How does a binder grip a largely helical surface where greasy side chains sit right beside hydroxyl groups and a charged arginine? Covering hydrocarbon is usually favorable, but polar groups stripped of their water need new partners. That is the problem a STAS domain-containing protein from Jatrophihabitans poses for our binder, a nanobody.

Target sequence: MAASAPHEHRPAEAVPFVGVEVATLSADHLRASLRVTGTVLPSSAPMLTSVLRTHLASGRRYLRVDLAAASVTDPEVIQTLVAARRSVSALGGMLVFDNAGPRVVDAIRRATLYVRADQLTSAS

Starting nanobody: QVQLQESGGGLVQAGGSLRLSCAASGSTSGIDEMGWYRQAPGKQREFVAISYKGFIYYAGSVKGRFTISRDNAKNTVYLQMNSLEPEDTAVYYCNVWQGWRAYWGQGTQVTVSA

Computed backbone of the complex, before any changes:
Amino acid sequence: MAASAPHEHRPAEAVPFVGVEVATLSADHLRASLRVTGTVLPSSAPMLTSVLRTHLASGRRYLRVDLAAASVTDPEVIQTLVAARRSVSALGGMLVFDNAGPRVVDAIRRATLYVRADQLTSAS
Amino acid sequence: QVQLQESGGGLVQAGGSLRLSCAASGSTSGIDEMGWYRQAPGKQREFVAISYKGFIYYAGSVKGRFTISRDNAKNTVYLQMNSLEPEDTAVYYCNVWQGWRAYWGQGTQVTVSA
């Protein structure tokens, strides 16, 4: 599928933080697909947090975030993404990061293994 | 354990103004994001305005007409709504976030007549 025209959604017109943009590519009543562009630092990660919260607050529970145009290597930012993913799962939803770099992939895998091991003894 | 109390809704003619308020009480430590959502009959709840760590975001449909502000000392968020249109008619909900836990007010009706 080719995106030949702008169709991104922004949650509000705020002064963009330099080097980071979070766009909603599509959304329906349950799902949203997002794209992050730029280098995400601890100072700009709140922008992504707020967009994710906006979709959750609107009732969406299945969120897909494309990181192909983003750079996410800062450990503090990665911890934020892992926490967001865990929190969305606790609400009965799913947060997926597409095209994530190896540090994000590794962090998610480690967090998933810990949750699976923990849930084997306390499932309900 | 956060309670939200909204006020300021009502009936207004198109072109008019209203100011909504929402005060958070209870275990308010760690509230970082406060904002407003609205829901018209038969529609999904939609984002209106958010204030979070110095960032302010507006839905495109209200930008330039609505202004969000906060008084952090009172844990209170405001929404000044100017140039109201019939399409703004909805129940308006206050929302706050404490980490990833959302709290909601009971809503206040705003009705804009033509």

Every complex here is a computed model, and every outcome is a prediction, not a measurement. Residues are numbered sequentially along each chain, without an antibody numbering scheme. Each round mutates the reference, meaning the best design so far, and is judged against it. Mutations always belong to the binder, whose recognition loops are called CDR1, CDR2 and CDR3.

## Round 1: A ring and an acid

What happens with Ile56Tyr/Trp100Asp?

Result: The variant ranks far lower, and no reliable binding arrangement emerges. Ile56 in CDR2 only grazes target Ala14, whereas Trp100 in CDR3 lies against target Thr49, Leu52, Arg53, Leu56, Ala84 and Ser87. A short carboxylate probably suits that largely nonpolar patch poorly, although the effects of the two mutations cannot be separated.

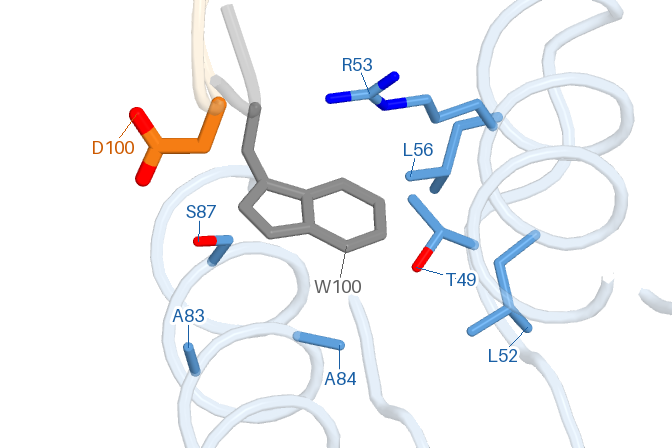
Trp100Asp is laid onto the earlier pose, with the old side chain gray, the new one orange, and target residues including Leu52, Arg53 and Leu56 blue. Only one of the repeated predictions is pictured each time, with dashes for its possible hydrogen bonds; only those that persist from model to model count as bonds in the text.

## Round 2: Positions 57 and 95

How does Tyr57His/Asn95Asp fare?

Result: It is predicted to destabilize the complex severely, leaving the binder's placement uncertain. In the reference, Tyr57 of CDR2 touches target Pro11, Ala12, Ala14 and Ser50, while Asn95 of CDR3 just reaches target Ala57. The smaller ring may cover less surface, or the new charge may be costly to bury.

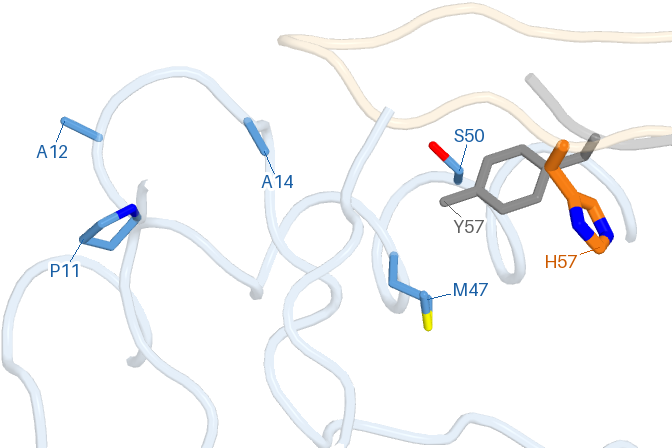
Tyr57His appears with target Pro11, Ala12, Ala14, Met47 and Ser50.

## Round 3: Reversing a charge

What would you expect from Glu33Lys/Trp100Phe?

Result: This pair ranks far lower and cannot be placed with confidence. Glu33 in CDR1 forms a salt bridge with target Arg53 and a hydrogen bond with target Ser50. Lysine would set one positive charge beside another, while phenylalanine would shrink the ring lying over target Leu52 and Leu56. Either could be responsible.

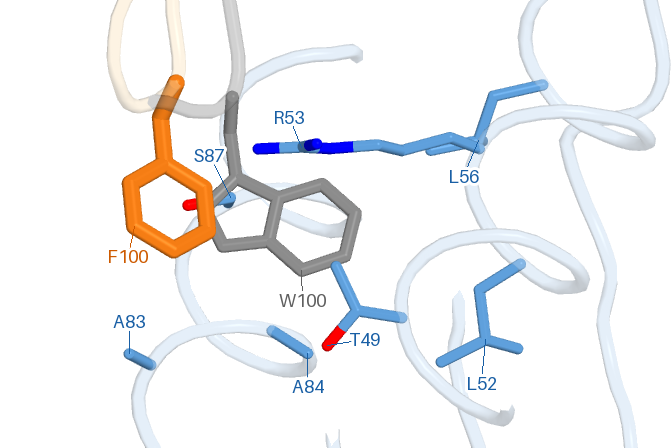
Trp100Phe is overlaid on the earlier pose near target Leu52, Arg53, Leu56 and Ala84.

## Round 4: The CDR3 backbone

What does Gly99Pro do?

Result: A large destabilization is predicted, with no dependable pose. The binder's Gly99 hydrogen bonds to target Arg53 through its backbone. Glycine permits backbone angles that proline's ring forbids, so the loop probably loses the shape that presents this bond and the tryptophan next door.

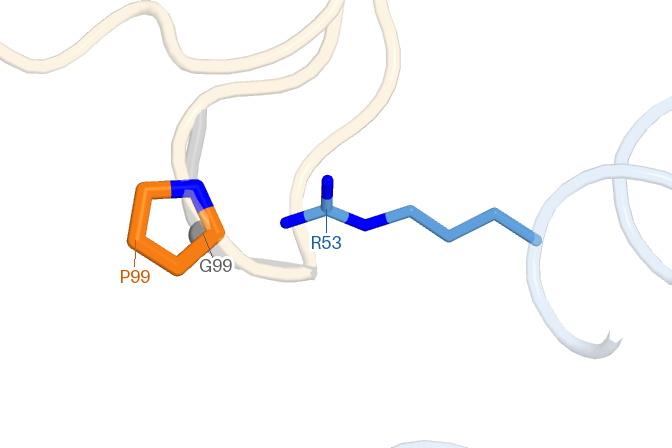
Gly99Pro is superimposed on the earlier pose beside target Arg53.

## Round 5: An aromatic at position 33

How does Glu33Tyr compare with the reference?

Result: It ranks lower. The tyrosine rests against target Ser50 and Arg53 and hydrogen bonds to target Thr54, but glutamate's salt bridge and its bond to Ser50 are gone. Elsewhere, binder Gln44 loses its hydrogen bonds to the backbone of target His29 and Ser58, and binder Tyr52 leaves target Thr49. The new contacts apparently do not repay these losses.

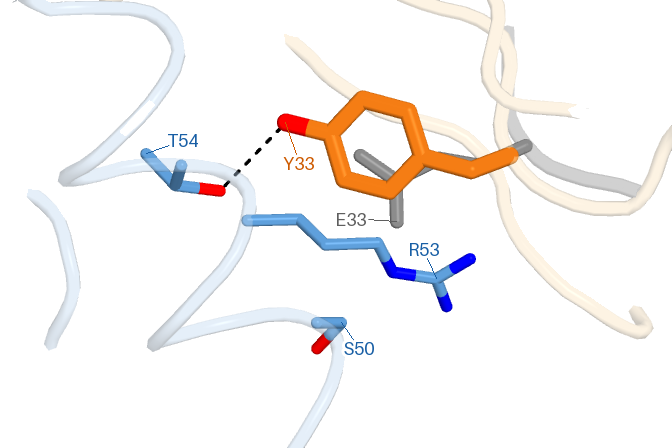
Glu33Tyr is shown with target Ser50, Arg53 and Thr54.

## Round 6: An amide and an imidazole

Where does Tyr57Gln/Trp100His land?

Result: It ranks far below the reference, and the model settles on no clear arrangement. Tyrosine's cover of target Pro11, Ala12 and Ala14 and tryptophan's cover of the target leucines both pass to smaller, more polar groups. Lost hydrophobic contact is a reasonable inference, though we cannot apportion it.

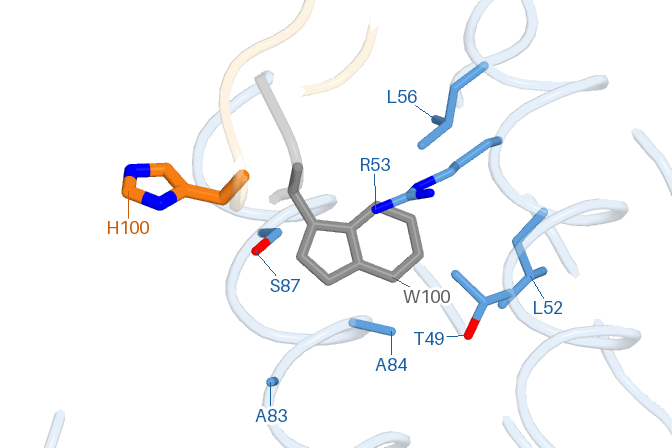
Trp100His is placed on the earlier pose among target Thr49, Leu52, Arg53 and Leu56.

## Round 7: A single hydroxyl

What follows when Tyr52Phe removes a hydroxyl from CDR2?

Result: The ranking is essentially unchanged, so the starting design remains the reference. Phenylalanine meets target Pro46, Thr49 and Ser50 just as tyrosine does. Binder Trp100 picks up target Ala83, while target Ser50 loses its hydrogen bond with binder Glu33 and its contact with binder Tyr57. On balance, the hydroxyl seems to contribute little.

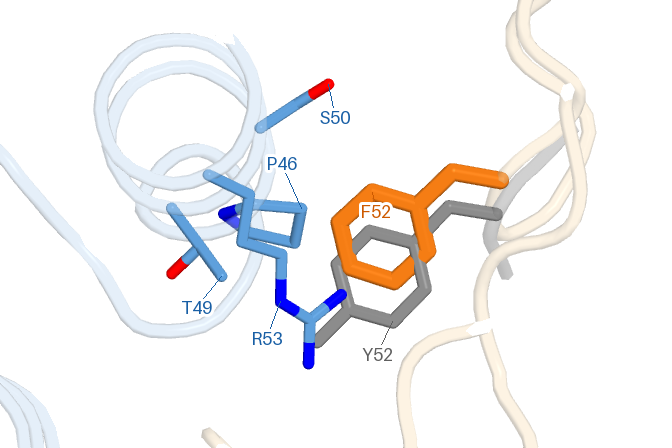
Tyr52Phe is drawn with target Pro46, Thr49, Ser50 and Arg53.

## Round 8: Two changes in CDR1

And what of Thr28Ile/Gly30Ser?

Result: The pair is predicted to stabilize the complex, and both mutations enter the reference. Neither position touches the target consistently, before or after, and binder Tyr52 even loses its contact with target Ser50. The contacts therefore do not explain the gain. An effect on loop shape is possible, from either mutation or both.

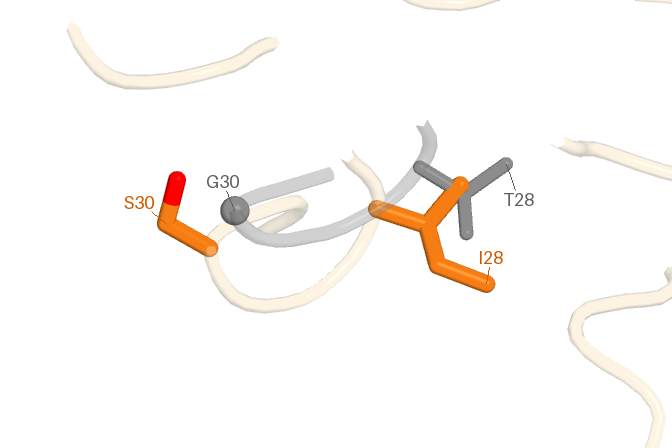
Thr28Ile/Gly30Ser is shown with no target residue near enough to draw.

## Round 9: A base at position 58

How does the new reference respond to Tyr58Arg?

Result: The variant ranks about level and is not kept. The binder's Tyr58 shares a backbone hydrogen bond with target Ala12 in the starting design, but it has no persistent contact in the current reference, and neither does arginine. The pose shifts, with binder Glu33 settling against target Ser50 and binder Phe55 leaving target Met47, changes that may offset each other.

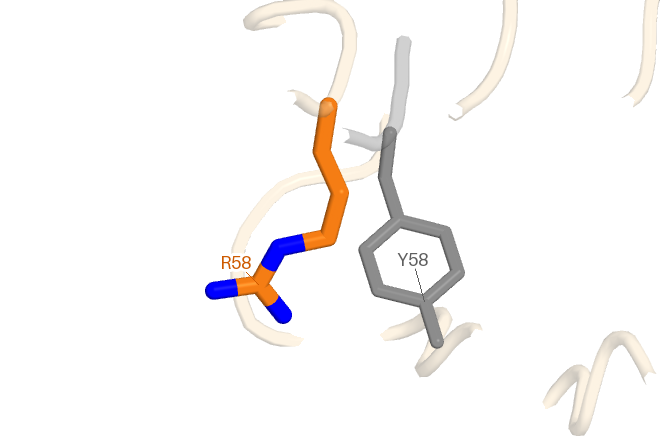
Tyr58Arg appears without target residues, none being within drawing range.

## Round 10: An acid at position 58

What about the opposite charge, Tyr58Glu?

Result: This mutation is predicted to destabilize the complex greatly. Like tyrosine, glutamate makes no lasting target contact here, although binder Glu33 stops packing against target Arg53. That hardly accounts for so large a drop. Since arginine is tolerated, an indirect effect of negative charge is more plausible than a need for the ring.

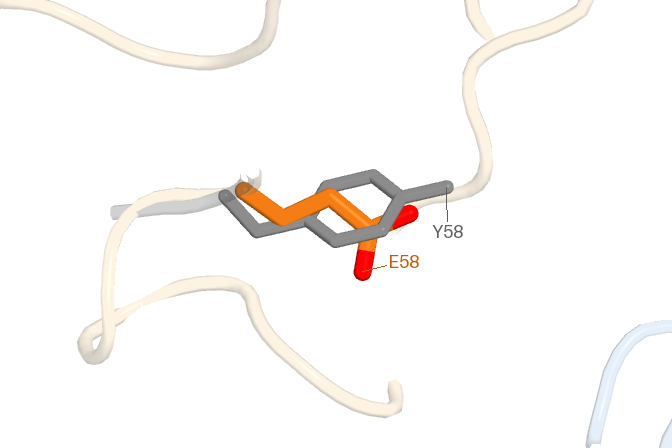
Tyr58Glu is shown with the old binder laid onto the new pose and no target residue close enough to include.

## Round 11: Positions 57 and 100

Which way does Tyr57Phe/Trp100Ser move the ranking?

Result: It ranks far lower, with no trustworthy pose. In this reference, binder Tyr57 touches target Ser50, and binder Trp100 spans the patch from target Leu52 and Leu56 to Ala83, Ala84 and Ser87. Serine could cover little of that surface, making it the likelier culprit, though it is not tested alone.

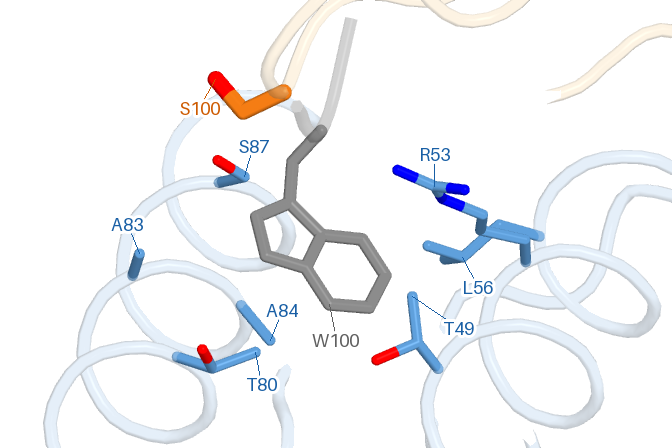
Trp100Ser is overlaid on the earlier pose near target Arg53, Leu56, Ala83 and Ala84.

## Round 12: Around the arginine

What comes of Asp32Asn/Gly99Pro?

Result: The predicted complex is much less stable and its geometry unresolved. Both binder positions engage target Arg53 in the reference, Asp32 through a salt bridge that neutral asparagine cannot make, and Gly99 through its backbone. Proline alone produces a large drop in round 4, so we learn little about position 32.

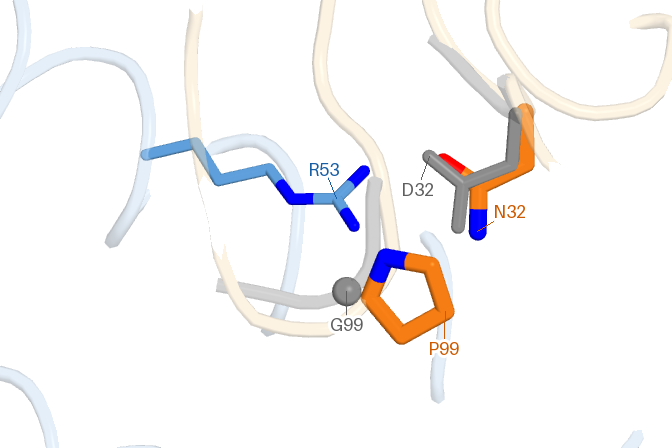
Asp32Asn/Gly99Pro is set onto the earlier pose beside target Arg53.

## Round 13: Leucines in CDR2

How do the leucines of Ile50Leu/Phe55Leu perform?

Result: The design ranks far lower and finds no convincing position on the target. Binder Ile50 brushes target Ser50 and Thr54, while binder Phe55 rests on target Pro46 and Met47. Both replacements remain hydrophobic, which suggests that shape matters, whether isoleucine's branching, phenylalanine's flat face or both.

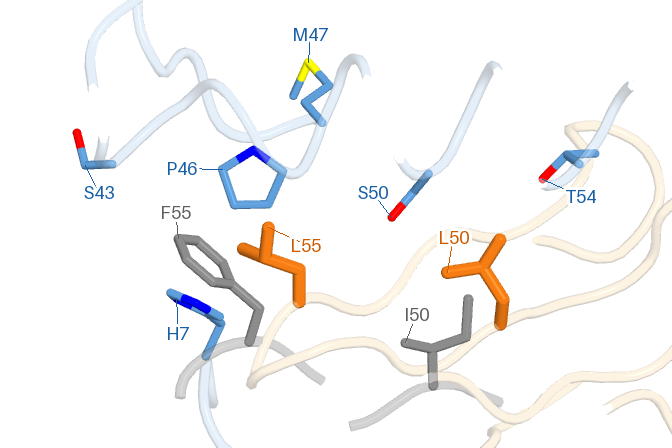
Ile50Leu/Phe55Leu appears with target residues including Pro46, Met47, Ser50 and Thr54.

## Round 14: Phenyl for indole

What does Trp100Phe do on its own?

Result: It is predicted to destabilize the complex sharply, and no pose is well supported. The binder's tryptophan reaches from target Thr49, Leu52, Arg53 and Leu56 across to Ala83, Ala84 and Ser87. This single mutation indicates that being aromatic and hydrophobic is not enough. The patch probably calls for the breadth of the indole's fused rings.

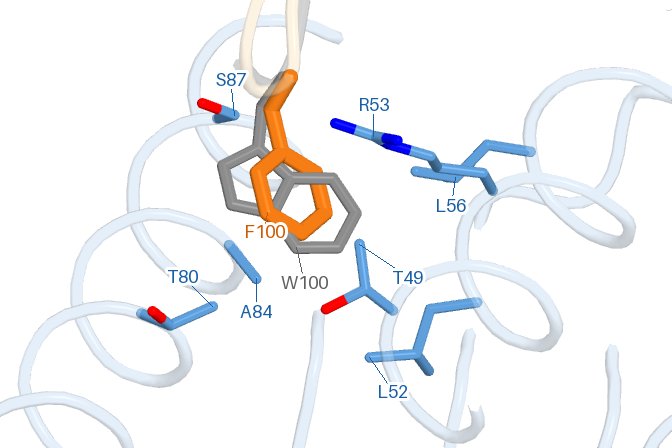
Trp100Phe is superimposed on the earlier pose with target Leu52, Arg53, Leu56, Thr80 and Ala84.

## Round 15: Indole for phenyl

What about the reverse exchange in CDR2, Phe55Trp?

Result: The variant ranks far lower, its placement in doubt. Phenylalanine lies against target Pro46 and Met47, residue types that often pair well with aromatic rings. The bulkier indole may not fit the same space, though without a reliable structure that remains an inference.

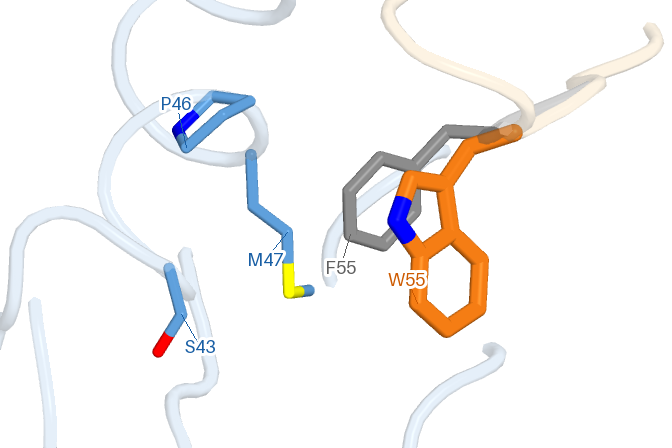
Phe55Trp is drawn beside target Ser43, Pro46 and Met47.

## Round 16: Serine at position 52

What happens when Tyr52Ser keeps a hydroxyl but removes the ring?

Result: The design ranks higher and becomes the reference. Tyrosine's packing against target Pro46 and Thr49 gives way to a hydrogen bond from serine to target Ser50. The binder shifts, and its Trp100 gains hydrogen bonds to the backbone and side chain of target Thr80 while leaving target Ser87. Binder Asp32 gives up its salt bridge to target Arg53. Removing bulk plausibly lets the nanobody seat itself better.

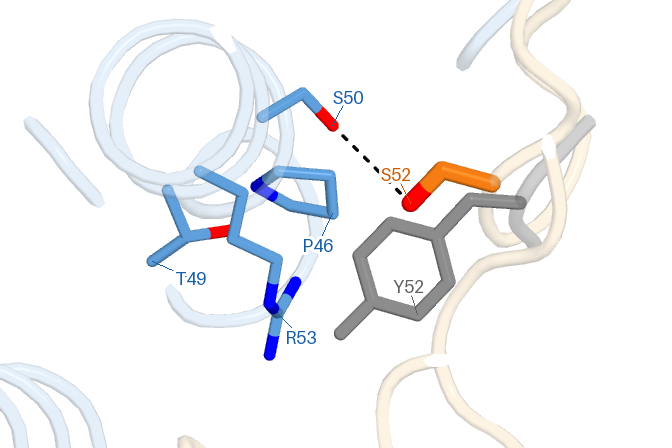
Tyr52Ser is shown with target Pro46, Thr49, Ser50 and Arg53.

## Round 17: An added methyl

How does Ser52Thr compare?

Result: Predicted stability is about the same, and serine stays. Threonine only skims target Pro46 and lacks serine's hydrogen bond to target Ser50, and binder Glu33 loses its bond to that residue too. Meanwhile, binder Tyr57 gains contact with target Ser50, and binder Lys63 forms a salt bridge with target Glu8. Either these gains compensate, or small size matters more here than the hydrogen bond.

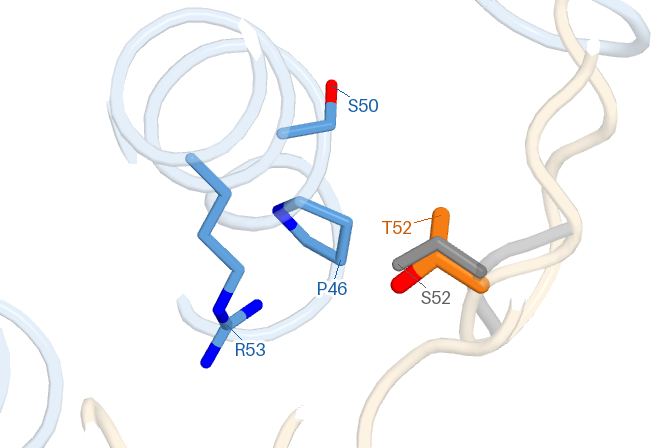
Ser52Thr appears with target Pro46, Ser50 and Arg53.

## Round 18: Threonine at position 100

What would you predict for Trp100Thr?

Result: It ranks far lower, with no credible pose. The reference tryptophan combines broad packing over the target's leucines and alanines with hydrogen bonding to target Thr80. Threonine can also donate a hydrogen bond, but is presumably too short to do either job here.

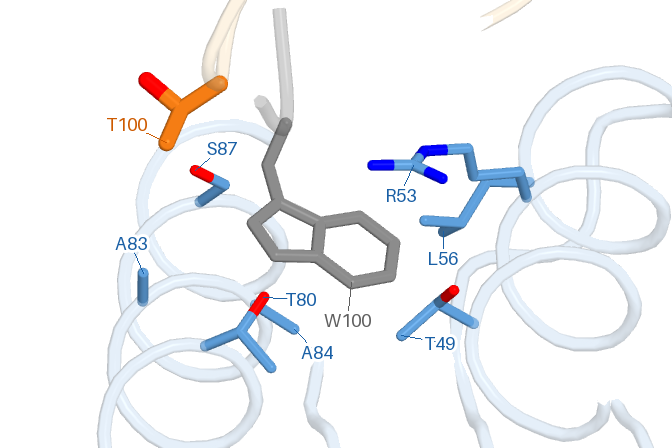
Trp100Thr is laid onto the earlier pose near target Arg53, Leu56, Thr80 and Ala84.

## What does this target want?

The best design overall carries Thr28Ile/Gly30Ser/Tyr52Ser. It ranks far higher than the start, and its interface is modeled with confidence.

Final nanobody: QVQLQESGGGLVQAGGSLRLSCAASGSISSIDEMGWYRQAPGKQREFVAISSKGFIYYAGSVKGRFTISRDNAKNTVYLQMNSLEPEDTAVYYCNVWQGWRAYWGQGTQVTVSA

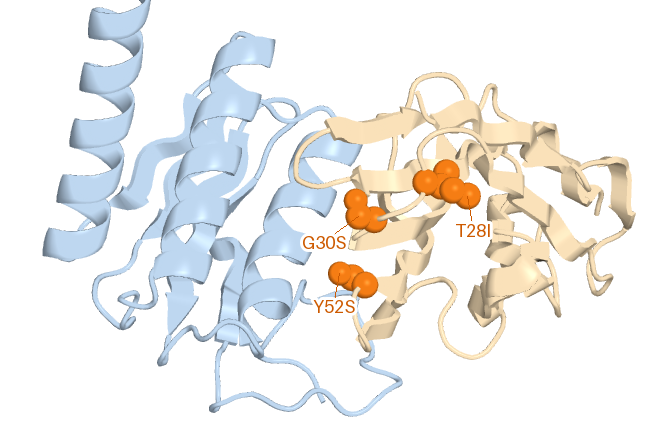
The whole final complex shows the target in pale blue, the binder in pale orange, and the side chains of Thr28Ile/Gly30Ser/Tyr52Ser as orange spheres.

The predictions favor tryptophan at binder position 100, covering target Leu52, Leu56, Ala83 and Ala84 and hydrogen bonding to Thr80. Every variant lacking it ranks far lower, including those with phenylalanine or threonine as the only change. They also favor surrounding target Arg53, with binder Glu33 answering its charge, Trp97 and Trp100 lying along it, and Gly99 offering a backbone hydrogen bond.

In CDR2, the models prefer a small side chain, serine or threonine, at position 52, and they retain phenylalanine at 55 against target Pro46 and Met47. In CDR1, Ile28 and Ser30 are favored as a pair, for reasons the contacts do not reveal. The binder's framework, untested by mutation, completes the interface: Tyr37, Phe47 and Trp104 between them cover target Thr54 and Ala57, and Gln44 bonds to the backbone of target His29 and Ser58.

What should the binder avoid? Besides replacing Trp100, the single-mutation predictions argue against proline at 99, tryptophan at 55, glutamate at 58 and, less strongly, tyrosine at 33. Changes at 32, 50, 56, 57 and 95 appear only in pairs, so the preferences of those positions remain open.